# Substitutions in a minibinder against y4bD/y4pK

The starting design was a helical minibinder of 79 residues, set against a helical stretch and neighboring loops of its target, the uncharacterized protein y4bD/y4pK from Sinorhizobium fredii. All structures here were computed, so every effect on binding is a prediction rather than a measurement.

Target sequence: MRIEFEVTHPFHPWRGQRFVLSTRKQNWGEDRVMFYDADGRLRSLLASWTDVAAPDVFIQIAAGRSFVRPDDLATLAALIEQIERSHGG

Starting binder: QSYMEIMREGKRRVIRKIAKVVEDPELKRELLDALEKGEVDTNEGFLKILKRVVRKLKSPRSALLKAVLENFIKYVENQ

Binder helix 1 lay along the target from Pro70 to Glu84, with Lys17 and Lys20 forming salt bridges to target Glu81 and Glu84. Helix 3 touched target Val68 and Leu73. Helix 4 met both the target's helical face and its loop carrying Phe11 and Pro13. Substitutions always refer to the binder, and each trial was compared with the parent sequence, the best design up to that point.

## Trial 1: Asn43→Asp/Val68→Leu

Binder Asn43 rested against target Val68, while the binder's own Val68 touched target Pro13 and Leu79. Predicted binding improved, and both substitutions were kept. Leu68 additionally reached target Phe11, Leu76, Ile80 and Ile83, and Asp43 hydrogen-bonded to the backbone of target Val68. The longer leucine probably filled the hydrophobic pocket between loop and helix better, although either change could have contributed.

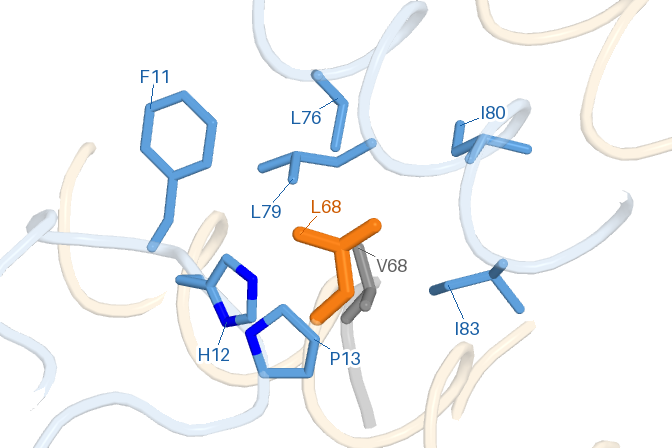
Val68→Leu among target Phe11, Pro13, Leu76, Leu79, Ile80 and Ile83, with the old side chain gray, the new one orange and target residues blue. Here and below, any dashes link polar atoms that lie close in one sampled model; the text goes by what most predictions agree on, which may be fewer bonds.

## Trial 2: Lys11→Tyr/Leu68→Val/Tyr75→Phe/Gln79→Asn

Lys11 touched target Leu73, and Leu68 occupied the pocket. Tyr75 met target Pro10 and Phe11 and hydrogen-bonded to Asp72, while the Gln79 backbone bonded to target Arg65 and Ser66. The variant came out behind in the prediction and was dropped. The binder shifted, Val68 retained only target Leu79 and Ile83, and positions 75 and 79 lost their hydrogen bonds. An underfilled pocket was one plausible cause.

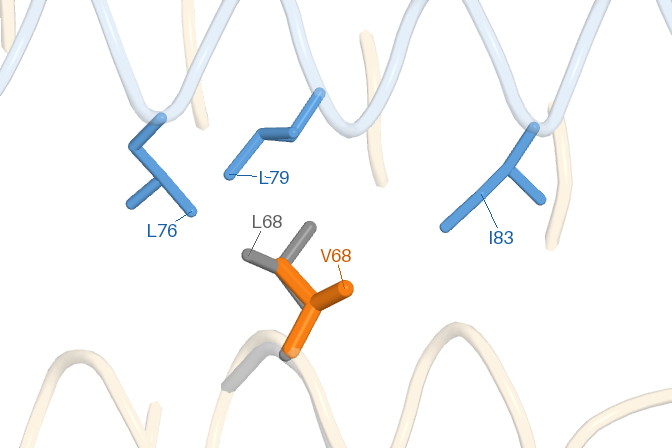
Leu68→Val near target Leu76, Leu79 and Ile83, with the old binder superimposed on the new pose.

## Trial 3: Lys11→Arg/Ser62→Glu/Leu64→Met/Tyr75→Trp

Lys11 and Tyr75 sat as before, Ser62 had no lasting partner, and Leu64 touched target Pro13, Trp14 and Ile83. Predicted binding was essentially unchanged, so the parent sequence stayed. Trp75 extended to target Ala62, Ala63 and Arg65 but lacked the hydrogen bond to Asp72, and binder Asp43 lost its bond too. Gains and losses may have canceled.

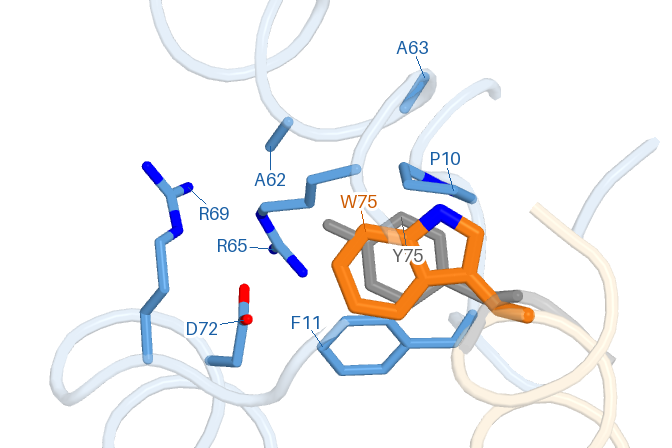
Tyr75→Trp beside target Pro10, Phe11, Ala62, Ala63, Arg65 and Asp72.

## Trial 4: Leu68→Val/Gln79→Asn

Leu68 spanned the pocket, and Gln79 bonded to the target backbone at Arg65 and Ser66. Shortening both reduced predicted binding, and neither change was retained. Val68 again reached only target Leu79 and Ile83, while Asn79 merely grazed target Pro55 and Gln60. Lost hydrophobic burial seemed likely to matter, though the lost backbone bonding could have too.

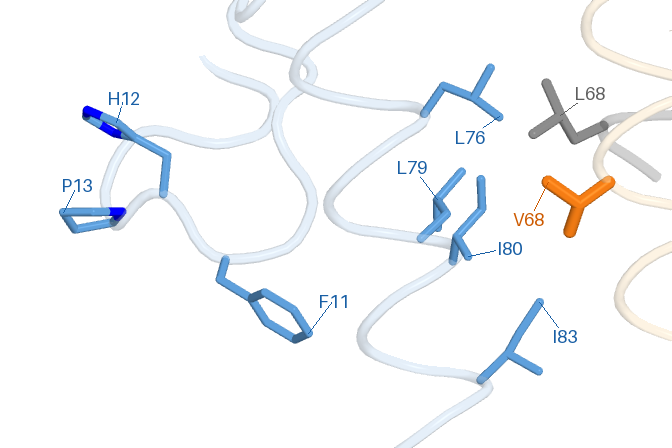
Leu68→Val surrounded by target Phe11, Pro13, Leu76, Leu79, Ile80 and Ile83.

## Trial 5: Lys20→Arg/Leu64→Glu

In the parent sequence, Lys20 only brushed target Glu84, and Leu64 lay against target Pro13, Trp14 and Ile83. This pair came out ahead in the prediction and was carried forward. Arg20 formed a salt bridge with target Glu84, and Glu64 hydrogen-bonded to target Trp14 while still touching Ile83. Arginine offers a broad charged tip, and glutamate can accept a bond from tryptophan's ring NH, so either pairing might explain the gain.

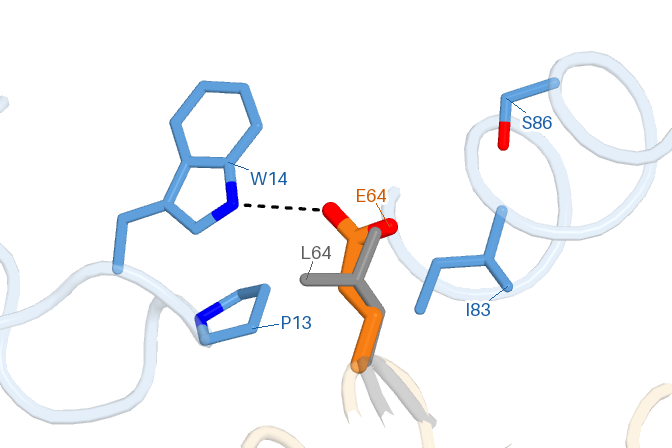
Leu64→Glu next to target Pro13, Trp14, Ile83 and Ser86.

## Trial 6: Asp43→Tyr/Glu64→Met

Asp43 hydrogen-bonded to the backbone of target Val68, and Glu64 to target Trp14. Predicted binding was slightly reduced, leaving the parent sequence in place. Tyr43 still leaned on target Val68, and Met64 on target Pro13, Trp14 and Ile83, but both hydrogen bonds disappeared. Nonpolar contact apparently made up for much of the loss.

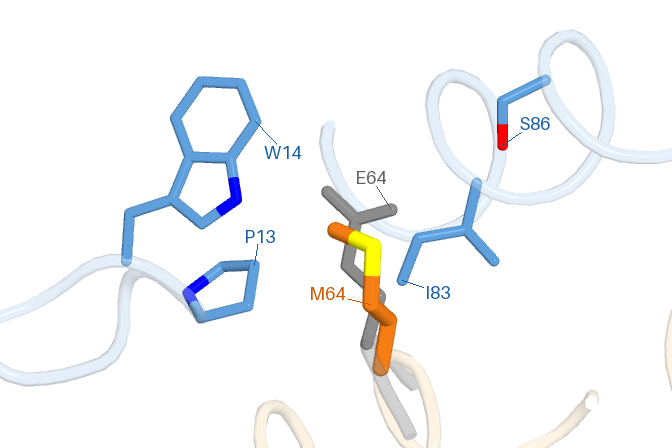
Glu64→Met alongside target Pro13, Trp14, Ile83 and Ser86.

## Trial 7: Glu64→Phe/Leu68→Val

Glu64 contacted target Trp14 and Ile83, beside Leu68 in the pocket. The design came out far behind in the prediction and was discarded. It could not be placed reliably on the target, so no contacts explained the result. A rigid ring at the rim may have compounded the cost of a smaller pocket residue.

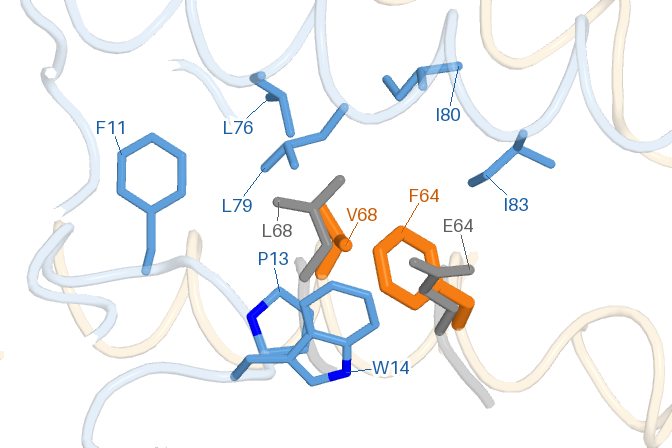
Leu68→Val/Glu64→Phe with target Phe11, Pro13, Trp14, Leu79 and Ile83.

## Trial 8: Arg52→His/Tyr75→Phe

Arg52 made no persistent target contact, whereas Tyr75 touched target Pro10 and Phe11 and hydrogen-bonded to Arg69 and Asp72. The prediction was about level, and the parent sequence remained. His52 also stayed clear of the target, and Phe75 kept only its packing against target Asp72. The tyrosine hydroxyl thus seemed dispensable, perhaps helped by a new bond from binder Glu64 to target His87.

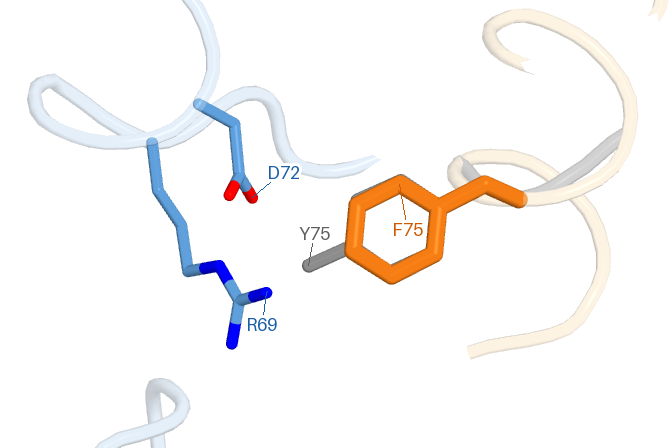
Tyr75→Phe near target Arg69 and Asp72, with the old binder overlaid on the new pose.

## Trial 9: Asp43→Trp/Glu64→Val/Leu65→Tyr/Asn71→Met

Asp43, Glu64 and Asn71 hydrogen-bonded to target Val68, Trp14 and His12, respectively, and Leu65 lightly touched target Ile80 and Ile83. Predicted binding was sharply reduced, and the set was rejected. No trustworthy bound arrangement emerged. Removing polar partners while adding bulk could have spoiled the fit, but no single substitution could be blamed.

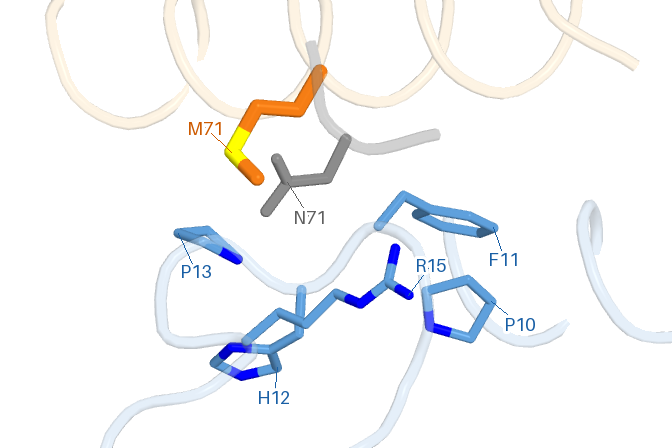
Asn71→Met beside target Pro10, Phe11, His12, Pro13 and Arg15.

## Trial 10: Arg61→Leu/Phe72→Thr

The Arg61 backbone bonded to target His87, and Phe72 nestled against target Phe11 and Leu76. In the prediction this variant fell far behind, and it was set aside. Its position on the target was uncertain. Small, polar threonine probably could not replace the aromatic ring on that hydrophobic surface, although its effect was not isolated.

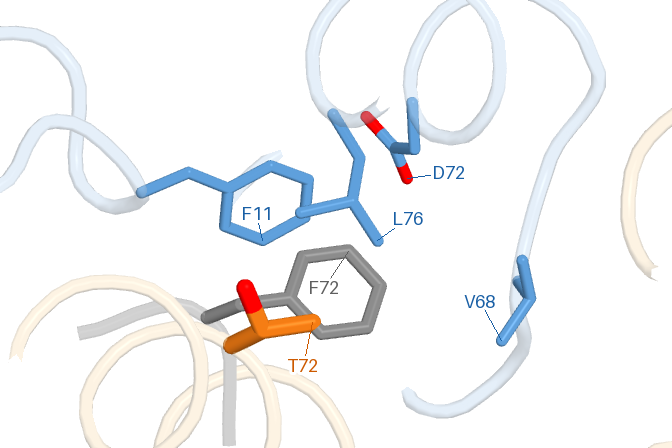
Phe72→Thr among target Phe11, Val68, Asp72 and Leu76.

## Trial 11: Glu64→Arg/Leu68→Val

Glu64 bonded to target Trp14, and Leu68 bridged the target's loop and helix. Replacing them reduced predicted binding, so the parent sequence stood. Arg64 hydrogen-bonded to target Ser86 instead, and Val68 touched only target Leu79. The new bond apparently could not offset the losses at the rim and in the pocket.

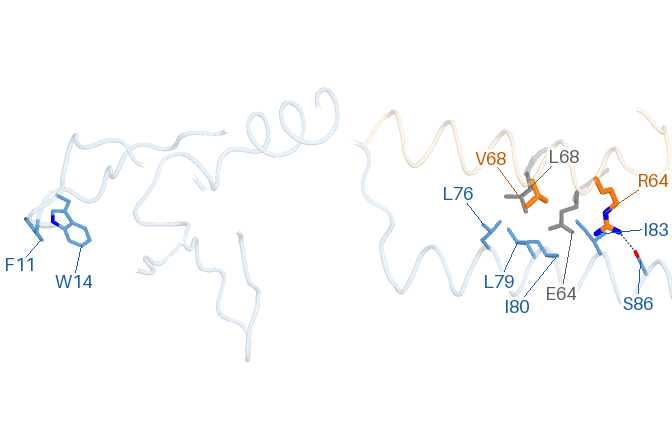
Leu68→Val/Glu64→Arg near target Trp14, Leu79, Ile83 and Ser86.

## Trial 12: Tyr3→Leu/Asn71→Thr

Tyr3 rested on target Pro70, while Asn71 touched target Phe11 and bonded to the His12 backbone. Predicted binding hardly moved, and neither substitution was adopted. Leu3 met target Ala62, and Thr71 stayed against target Phe11 without the hydrogen bond. Both positions appeared to allow some variation.

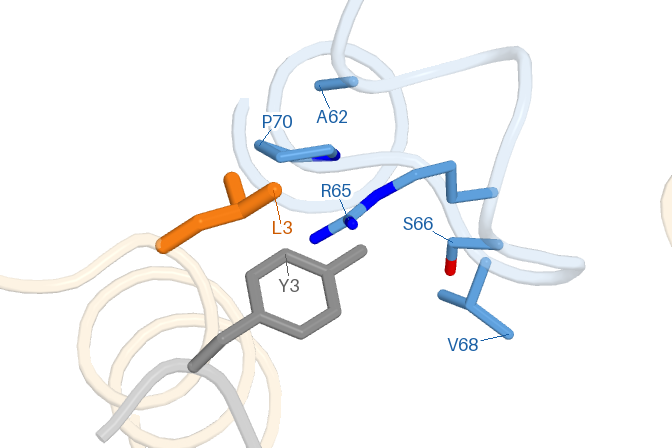
Tyr3→Leu with target Ala62, Arg65, Ser66, Val68 and Pro70.

## Trial 13: Ala67→Glu/Leu68→Ile

Ala67 touched target Pro13, next to Leu68 in the pocket. The pair came out behind in the prediction and was not kept. Glu67 found no stable partner, and Ile68 reached only target Leu79 and Ile83. Isoleucine matches leucine in size but branches nearer the backbone, as valine does, suggesting that shape mattered. The new charge at 67 may also have hurt.

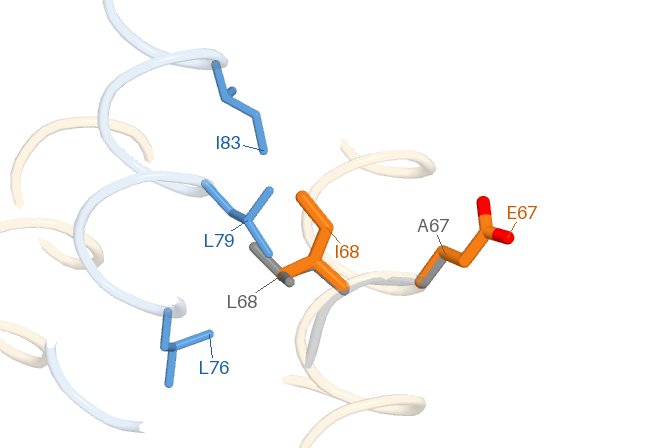
Leu68→Ile/Ala67→Glu near target Leu76, Leu79 and Ile83, with the old binder aligned to the new pose.

## Trial 14: Tyr3→Glu/Leu32→Glu/Glu64→Thr/Leu68→Val

Tyr3 contacted target Pro70, Leu32 lay outside the interface, and Glu64 and Leu68 held the rim and pocket. Predicted binding was reduced, and the parent sequence was retained. Neither new glutamate engaged the target, Thr64 kept only target Ile83, and Val68 only target Leu79. This again fitted a need for reach at position 68.

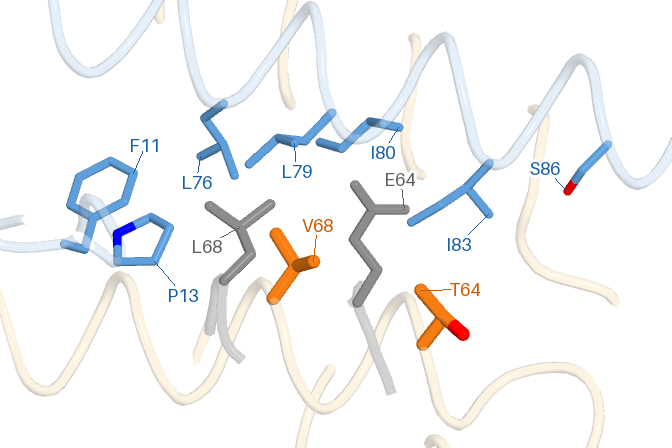
Leu68→Val/Glu64→Thr among target Phe11, Pro13, Leu79, Ile83 and Ser86.

## Trial 15: Glu64→Met/Ala67→Phe

Glu64 met target Trp14 and Ile83, and Ala67 met target Pro13. The variant roughly tied in the prediction and was not carried forward. Met64 lay against target Pro13 and Ile83, while Phe67 only skimmed that proline. With binder Leu68 present, the bond to target Trp14 seemed replaceable.

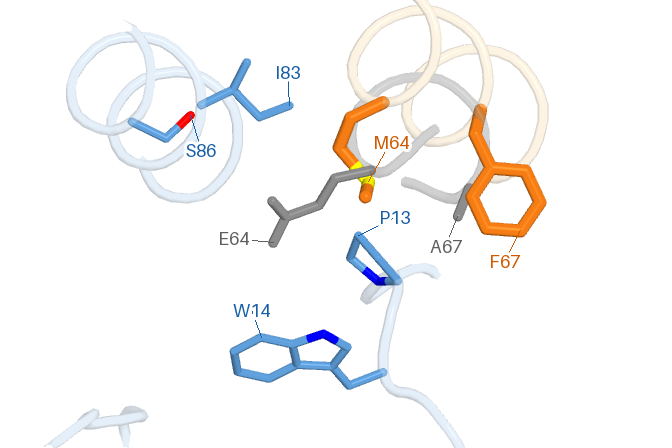
Glu64→Met/Ala67→Phe beside target Pro13, Trp14, Ile83 and Ser86.

## Trial 16: Lys11→Tyr/Lys48→Arg/Ala67→Ile/Val76→Ala

Lys11, Ala67 and Val76 touched target Leu73, Pro13 and Val68, respectively, and Lys48 had no regular partner. Predicted binding improved slightly, and all four substitutions were kept. Tyr11 and Ala76 now met target Phe67, as did binder Asp43. Ile67 stayed on target Pro13, and Arg48 remained unengaged. Closer packing around the target's Phe67 ring may have supplied the small gain.

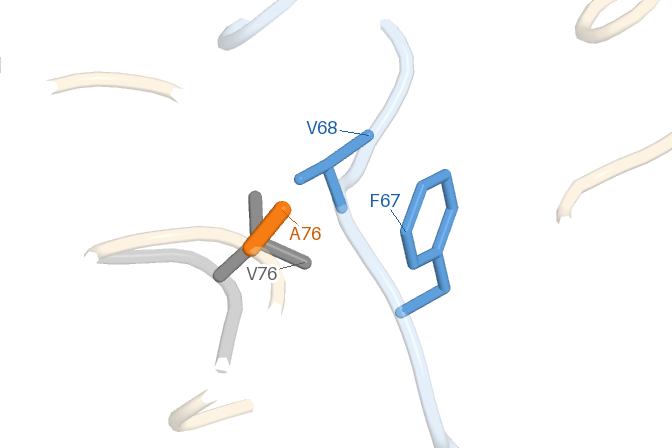
Val76→Ala next to target Phe67 and Val68.

## The final design

The best design carried Lys11→Tyr/Lys20→Arg/Asn43→Asp/Lys48→Arg/Leu64→Glu/Ala67→Ile/Val68→Leu/Val76→Ala. It came out far ahead of the start in the prediction, with moderate confidence in its modeled interface.

Final binder: QSYMEIMREGYRRVIRKIARVVEDPELKRELLDALEKGEVDTDEGFLRILKRVVRKLKSPRSAELKILLENFIKYAENQ

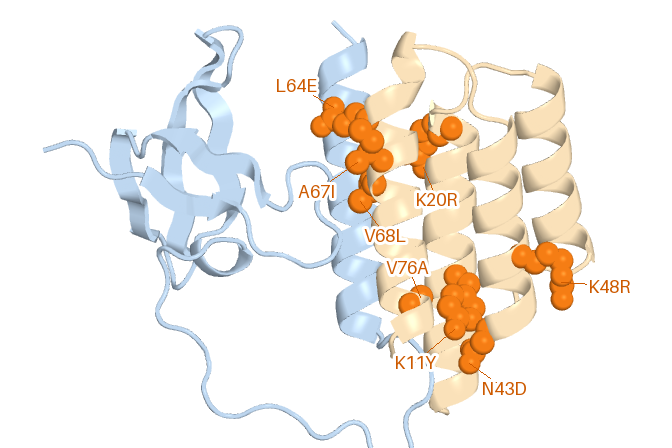
The final complex, with the target pale blue, the binder pale orange and side chains that differ from the start as orange spheres.

## What this target wants from a binder

The predictions most consistently favored leucine at binder position 68, reaching between target Phe11 and Pro13 and the helical Leu76, Leu79, Ile80 and Ile83. Every variant that put valine or isoleucine there fell behind, although each carried other changes. An aromatic ring at binder position 72 also appeared important, on thinner evidence.

Around that core, the favored design set nonpolar Met7, Val14 and Phe46 against target Leu73, Tyr11 and Ala76 against target Phe67, and basic Lys17 and Arg20 opposite target Glu81 and Glu84. Aspartate suited binder position 43 and glutamate position 64, where methionine was also tolerated. Binder positions 3, 67, 71 and 75 allowed some latitude.

The predictions argued against early branching at binder position 68, and most strongly against combinations that removed Phe72 or put bulky rings at 64 or 65 while stripping nearby contacts.